# Recognition of a SpoIIAA-like protein by a minibinder

The target was a SpoIIAA-like protein from Desulfocapsaceae: MGILFNSFKEQNYFLSKWSGKITDREMLDEYARFFSSEDWVPGMNELSDVAEVDMTDISPTGVLDLKVYTEKTYSEHNVDKMKTAIYCSDALPYGIATVYQSLAEDSPEDVRVFLDFDEAKEWLL

The starting binder had 63 residues: GARERMLLEFIRDFVLDQLEAIKNGDPDAPEVPTGETKPTDETNKQVTDAFNHILRQVEALLA

Folding the sequences together gives this model.
Amino acid sequence: MGILFNSFKEQNYFLSKWSGKITDREMLDEYARFFSSEDWVPGMNELSDVAEVDMTDISPTGVLDLKVYTEKTYSEHNVDKMKTAIYCSDALPYGIATVYQSLAEDSPEDVRVFLDFDEAKEWLL
Amino acid sequence: GARERMLLEFIRDFVLDQLEAIKNGDPDAPEVPTGETKPTDETNKQVTDAFNHILRQVEALLA
């Protein structure tokens, strides 16, 4: 289990679909792998689908580390504004997503949390 | 370090604010992800349990 990334370059976004029980290490490794790949183009928006994931092993430190990593990555590639839509269907991923959103309030990443996939995609596009 | 501790305290304070908003029935309180337009006692409990889970983790890190 992990995070499956799908890049839609013509629509300027990528989908991250989380599944199974995920740890801080796996989360950070999966994002680092994607951002180092040719599938990522700086400035892409993100649609994060966390509807089917077990986040009980994600810690506040992991959330902080992900935010720090993404901010560094965006800065290094001159990304000054992008959107991240987070689609949730369970309370714990929702709570964690709102924590991530709160950490992003002063950053280039405009984070919004959604309870409906189509609403998330519509806002993102 | 000191910056990490400040960010953890920010998370703790954010989570406490969300728990308070749910308790008081604030219009800005977090919603349960069920597609419902109005929270119920059960949906509020699920979100409260999620934030308490996060709170316990962050308090352990700050201890």

The site centred on a largely nonpolar helical stretch of the target, from Ala91 to Leu103, flanked by Pro60 and Leu64. Both binder helices lay against this surface, and their connecting loop passed the target's Tyr94. Nothing was measured at the bench; all structures and binding outcomes were computed. Each mutant was built on, and compared with, the current lead, initially the starting design.

## F14H

Phe14, in the binder's first helix, rested on target Thr98, Val99 and Ser102. After F14H, the modelled interface was plausibly less stable. Histidine kept those neighbours and added hydrogen bonds to Thr98, which perhaps did not repay the cost of burying a more polar ring.

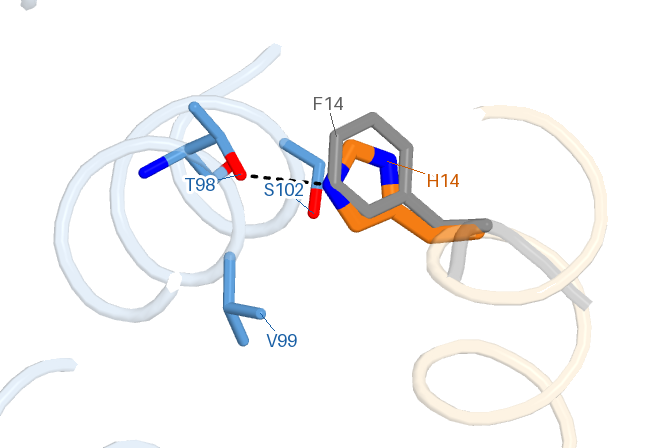
F14H beside target Thr98, Val99 and Ser102, with the old side chain gray, the new one orange and target residues blue. Only one of the repeated predictions is pictured each time, with dashes for its possible hydrogen bonds; some don't hold up in repeat predictions, and the text doesn't count them.

## Q18Y

Gln18, also in the first helix, had no lasting contact with the target. Were the binder to take on Q18Y, the predicted result would be a large loss of binding. No reliable bound arrangement emerged, so contacts could not explain the loss.

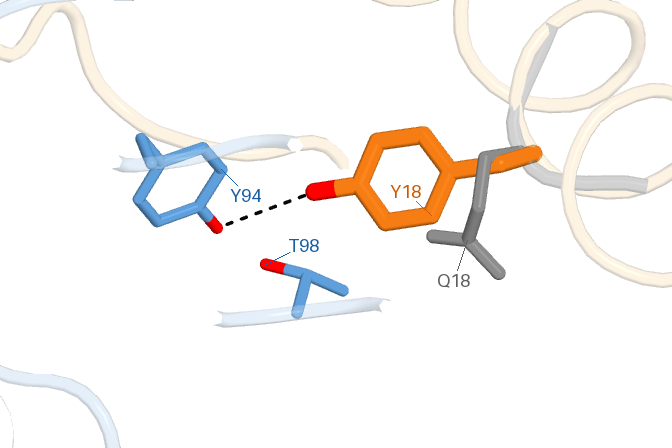
Q18Y with target Tyr94 and Thr98.

## L61E

Leu61, in the binder's second helix, leaned on target Pro60. Upon L61E, the complex was predicted to form more readily, and this mutant became the current lead. Glutamate only grazed target Thr61, while binder Leu8 and Ile11 reached Pro60, with Ile11 leaving target Leu64. A polar residue may have suited this edge of the site.

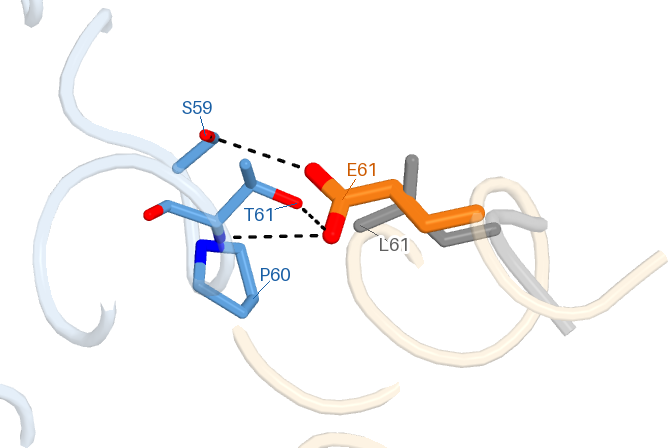
L61E with target Ser59, Pro60 and Thr61.

## E31Q/E42L

In the binder's loop, Glu31 made a backbone hydrogen bond to target Tyr94, and Glu42 had no steady partner. The E31Q/E42L mutant was computed to be a better binder than the current lead, and replaced it.

Gln31 lost the hydrogen bond, but Leu42 settled against target Asp90, Ala91, Tyr94 and Leu115, and binder Val47 also met Tyr94. Nonpolar burial probably outweighed the contacts lost here and at binder Pro33 and His53, although neither edit was tested alone.

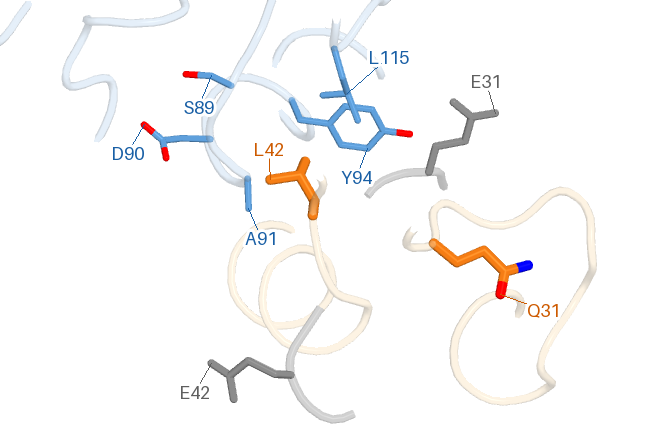
E31Q/E42L near target Asp90, Ala91, Tyr94 and Leu115, with the old binder overlaid on the new pose.

## F14H on the L61E/E31Q/E42L background

Binder Phe14 still lay on target Thr98, Val99 and Ser102. This time the F14H mutant was predicted to perform about on par with the current lead, and was not retained. The hydrogen bonds to Thr98 reappeared, while binder Ile54 lost Val99. In neither background did the added bonds bring a gain.

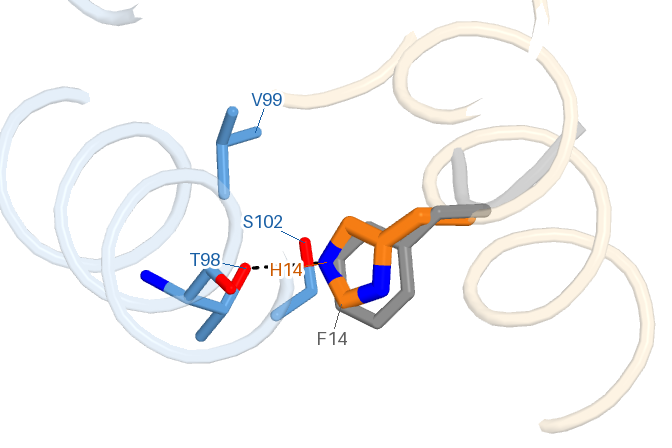
F14H with target Thr98, Val99 and Ser102.

## Q46E

Gln46, in the binder's second helix, brushed target Ala91. Predicted affinity after Q46E stood roughly level with that of the current lead, which was kept. Glutamate touched Ala91 just as lightly, suggesting a peripheral position, and binder Glu61 gained contacts with target Ser59 and Pro60.

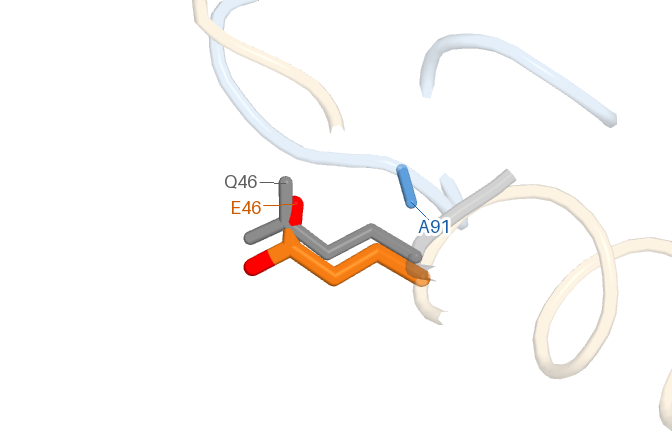
Q46E with target Ala91.

## L7N

Leu7, in the binder's first helix, touched target Leu64. After L7N, the modelled interface was plausibly as stable as before, and the edit was set aside. Asparagine still reached Leu64, so this contact apparently did not require a hydrophobic side chain.

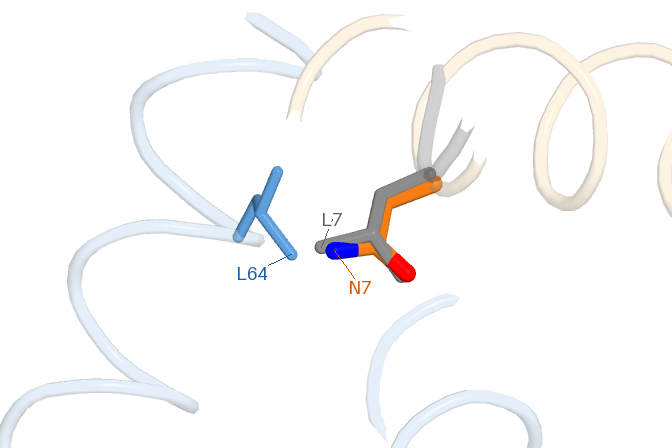
L7N with target Leu64.

## H53L

His53, in the binder's second helix, lay against target Leu92. Were the binder to take on H53L, little change in binding would be expected, and the current lead stayed. Leucine preserved the contact. Any benefit may have been offset as binder Ile54 lost target Val99 and binder Gln57 lost its hydrogen bond to the target's Ile58 backbone.

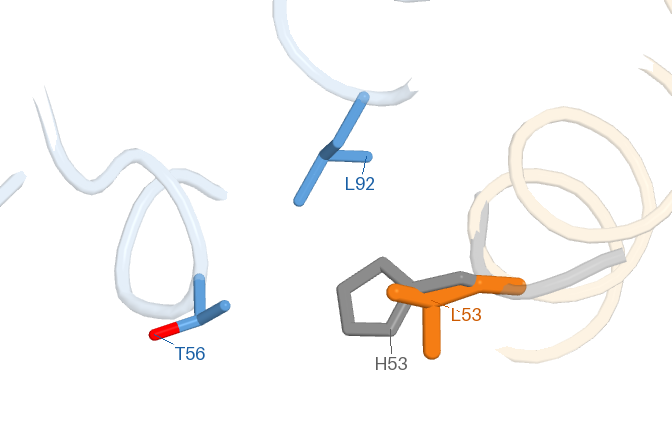
H53L with target Thr56 and Leu92.

## K38R/L42V

In the binder's loop, Lys38 formed a salt bridge with target Asp116, and Leu42 covered the patch around Tyr94. Upon K38R/L42V, the complex was predicted to form less readily. Arginine lost the bridge, valine reached only target Ala91, and binder Val47 left Tyr94. Either edit could have been responsible.

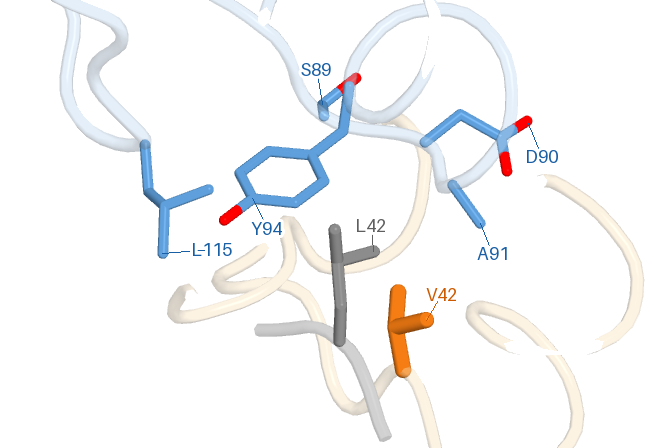
L42V with target Asp90, Ala91, Tyr94 and Leu115.

## F10M/L42S

Phe10, in the binder's first helix, covered target Ser102 and Leu103, while Leu42 held the loop against the Tyr94 patch. The F10M/L42S mutant was computed to be a far worse binder than the current lead. Neither new residue kept a steady contact, and binder Val47 lost Tyr94. Binder Pro33 met target Ser89, Asp90 and Leu115, apparently without replacing the lost packing.

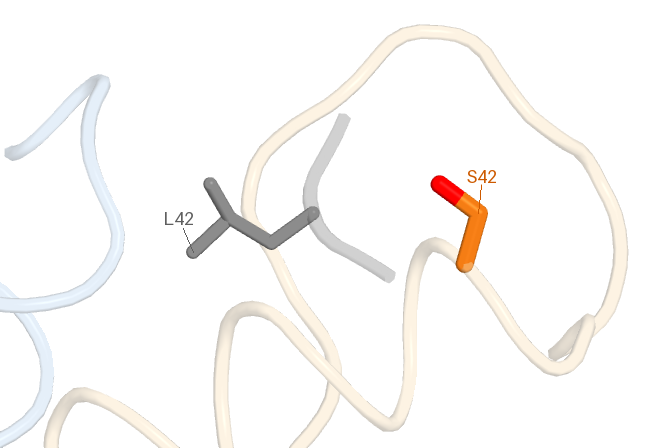
L42S, with the old binder overlaid on the new pose.

## T40Y/L42N

Binder Thr40 skimmed target Leu115, which its loop neighbour Leu42 also contacted. The T40Y/L42N mutant was predicted to perform worse than the current lead. Both new residues were disengaged, and binder Val47 again lost Tyr94, though Pro33 reached Leu115. Together, the three replacements of Leu42 suggested a need for its nonpolar bulk, but each came with a second edit.

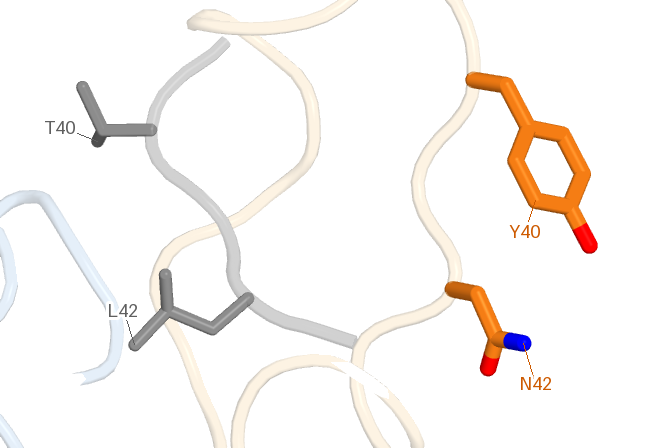
T40Y/L42N, with the old binder overlaid on the new pose.

## I11N/V58A

Ile11, in the binder's first helix, contacted target Val99 and Leu103; Val58, in the second, met target Pro60. Predicted affinity after I11N/V58A stood far below that of the current lead. The binder could not be placed with confidence. Making one hydrophobic side chain polar and shortening another probably undermined the packing, though their shares were unresolved.

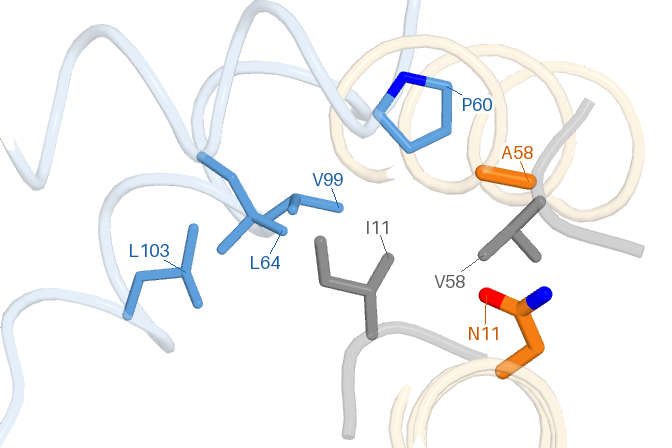
I11N/V58A overlaid on the earlier pose, with target Pro60, Leu64, Val99 and Leu103.

## Q46E/I54A

In the binder's second helix, Gln46 grazed target Ala91, whereas Ile54 nestled among target Leu92, Gly95, Ile96 and Val99. After Q46E/I54A, the modelled interface was plausibly far less stable, with no dependable binding geometry. Since Q46E alone had been tolerated, I54A was the likely cause, presumably leaving a cavity at the centre of the interface.

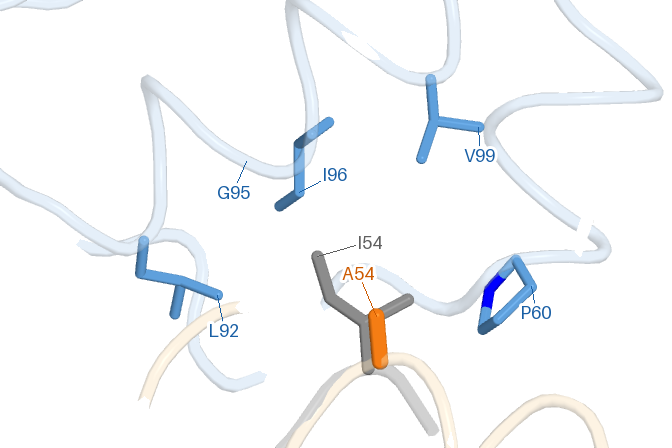
I54A with target Leu92, Gly95, Ile96 and Val99.

## A50H

Ala50, in the binder's second helix, sat against target Ala91 and Leu92. Were the binder to take on A50H, a large loss of binding would be expected. No convincing complex was obtained. The imidazole ring probably could not fit where a methyl group had allowed the helices to approach closely.

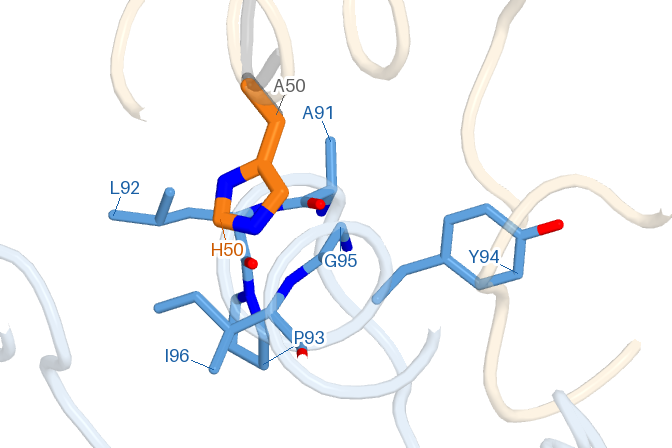
A50H overlaid on the earlier pose, with target Ala91 through Ile96.

## F10K

Binder Phe10 lay over target Ser102 and Leu103. Upon F10K, the complex was predicted to form about as readily, and the current lead was kept. Lysine made no lasting contact, so the ring's packing appeared dispensable. This pointed toward L42S in the earlier F10M/L42S loss, without proving it.

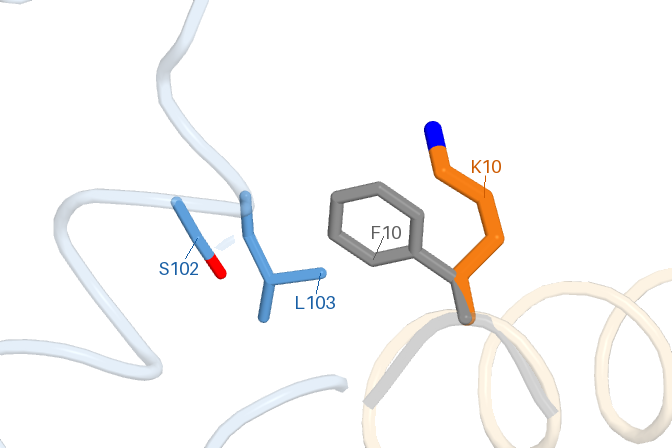
F10K with target Ser102 and Leu103.

## F51T

Phe51, in the binder's second helix, covered target Gly95. The F51T mutant was computed to be a far worse binder than the current lead. Threonine did not engage the target, and binder Ile54 lost Val99. Glycine leaves a hollow on a helix surface, which a large ring probably filled better than a short side chain.

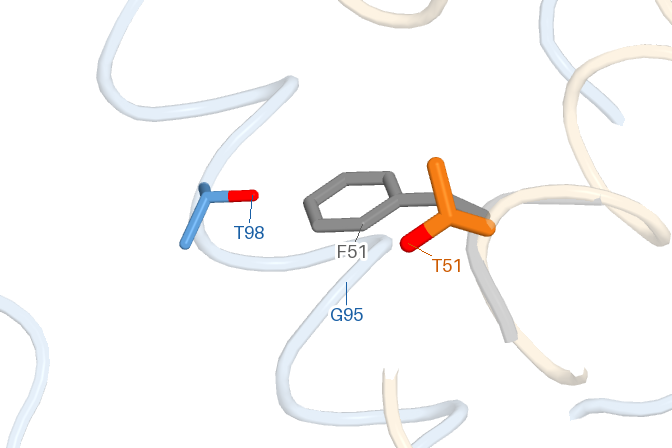
F51T with target Gly95 and Thr98.

## R3Y/F14L

In the binder's first helix, Arg3 had no steady target partner, while Phe14 spanned target Thr98, Val99 and Ser102. The R3Y/F14L mutant was predicted to perform worse than the current lead. Tyr3 stayed unengaged and Leu14 missed Thr98; binder Phe51 picked up Thr98, and Ile54 lost Val99. A flat ring may have suited position 14 better, although R3Y could have contributed.

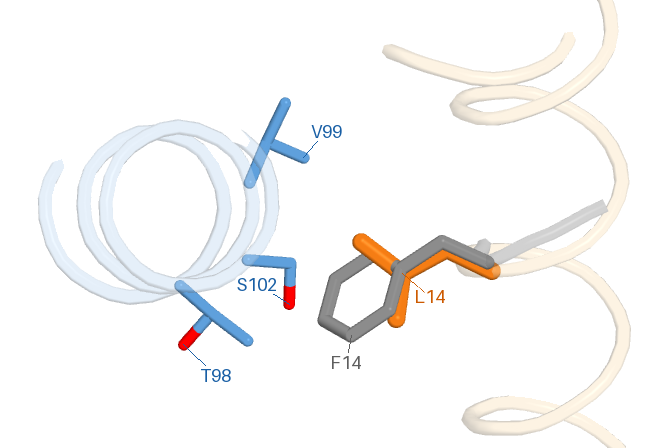
F14L with target Thr98, Val99 and Ser102.

## Q31L

Gln31, in the binder's loop, made no persistent contact with the target. Predicted affinity after Q31L stood above that of the current lead, and the edit was carried forward. Leucine took over from binder Pro30 against target Tyr94, plausibly shielding the ring better. Binder Glu61 also gained a hydrogen bond to target Ser59 and contact with Pro60.

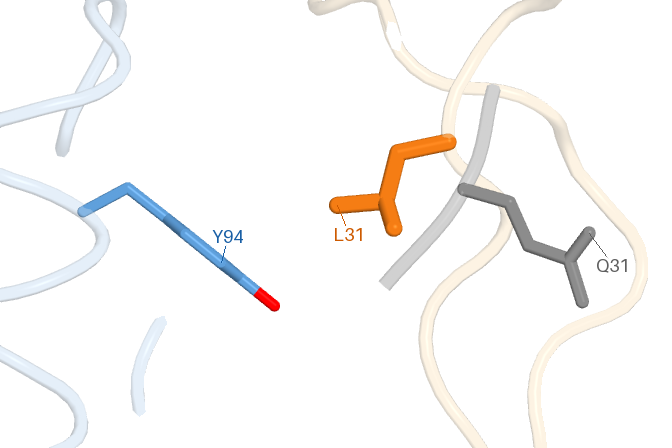
Q31L with target Tyr94.

## E31L/E42L/L61E and what the target wants

The best design carried E31L/E42L/L61E and was predicted to bind far better than the starting design, with a confidently modelled interface.

Its sequence was: GARERMLLEFIRDFVLDQLEAIKNGDPDAPLVPTGETKPTDLTNKQVTDAFNHILRQVEAELA

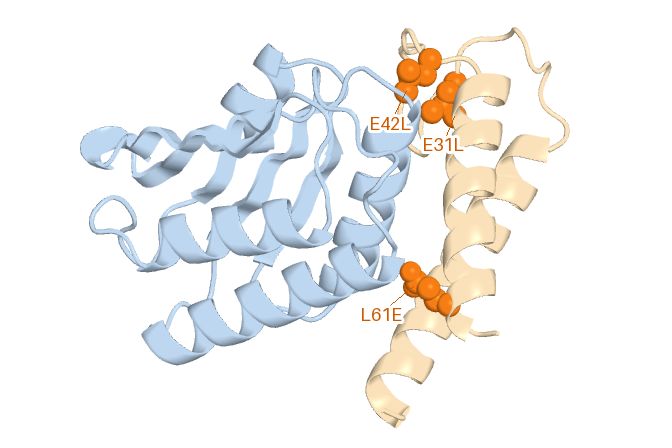
The final complex, with the target pale blue, the binder pale orange and the E31L/E42L/L61E side chains as orange spheres.

The predictions favored a close nonpolar fit along the target's Ala91 to Leu103 stretch. On the binder, this meant a small Ala50 against Ala91 and Leu92, a large Phe51 over Gly95, and a bulky aliphatic Ile54 beside them. Phenylalanine was the safest choice at 14, while Ile11 and Val58 were implicated only as a pair. In the loop, the predictions favored leucines at 31 and, on evidence from paired edits, 42, both against target Tyr94. At the rim they favored Glu61, which in the final design hydrogen-bonded to target Ser59 and Thr61.

Binder positions 7, 10, 46 and 53 each tolerated a substitution. The changes to avoid were added bulk at 50, tyrosine at 18, and smaller or polar side chains at the main nonpolar contacts.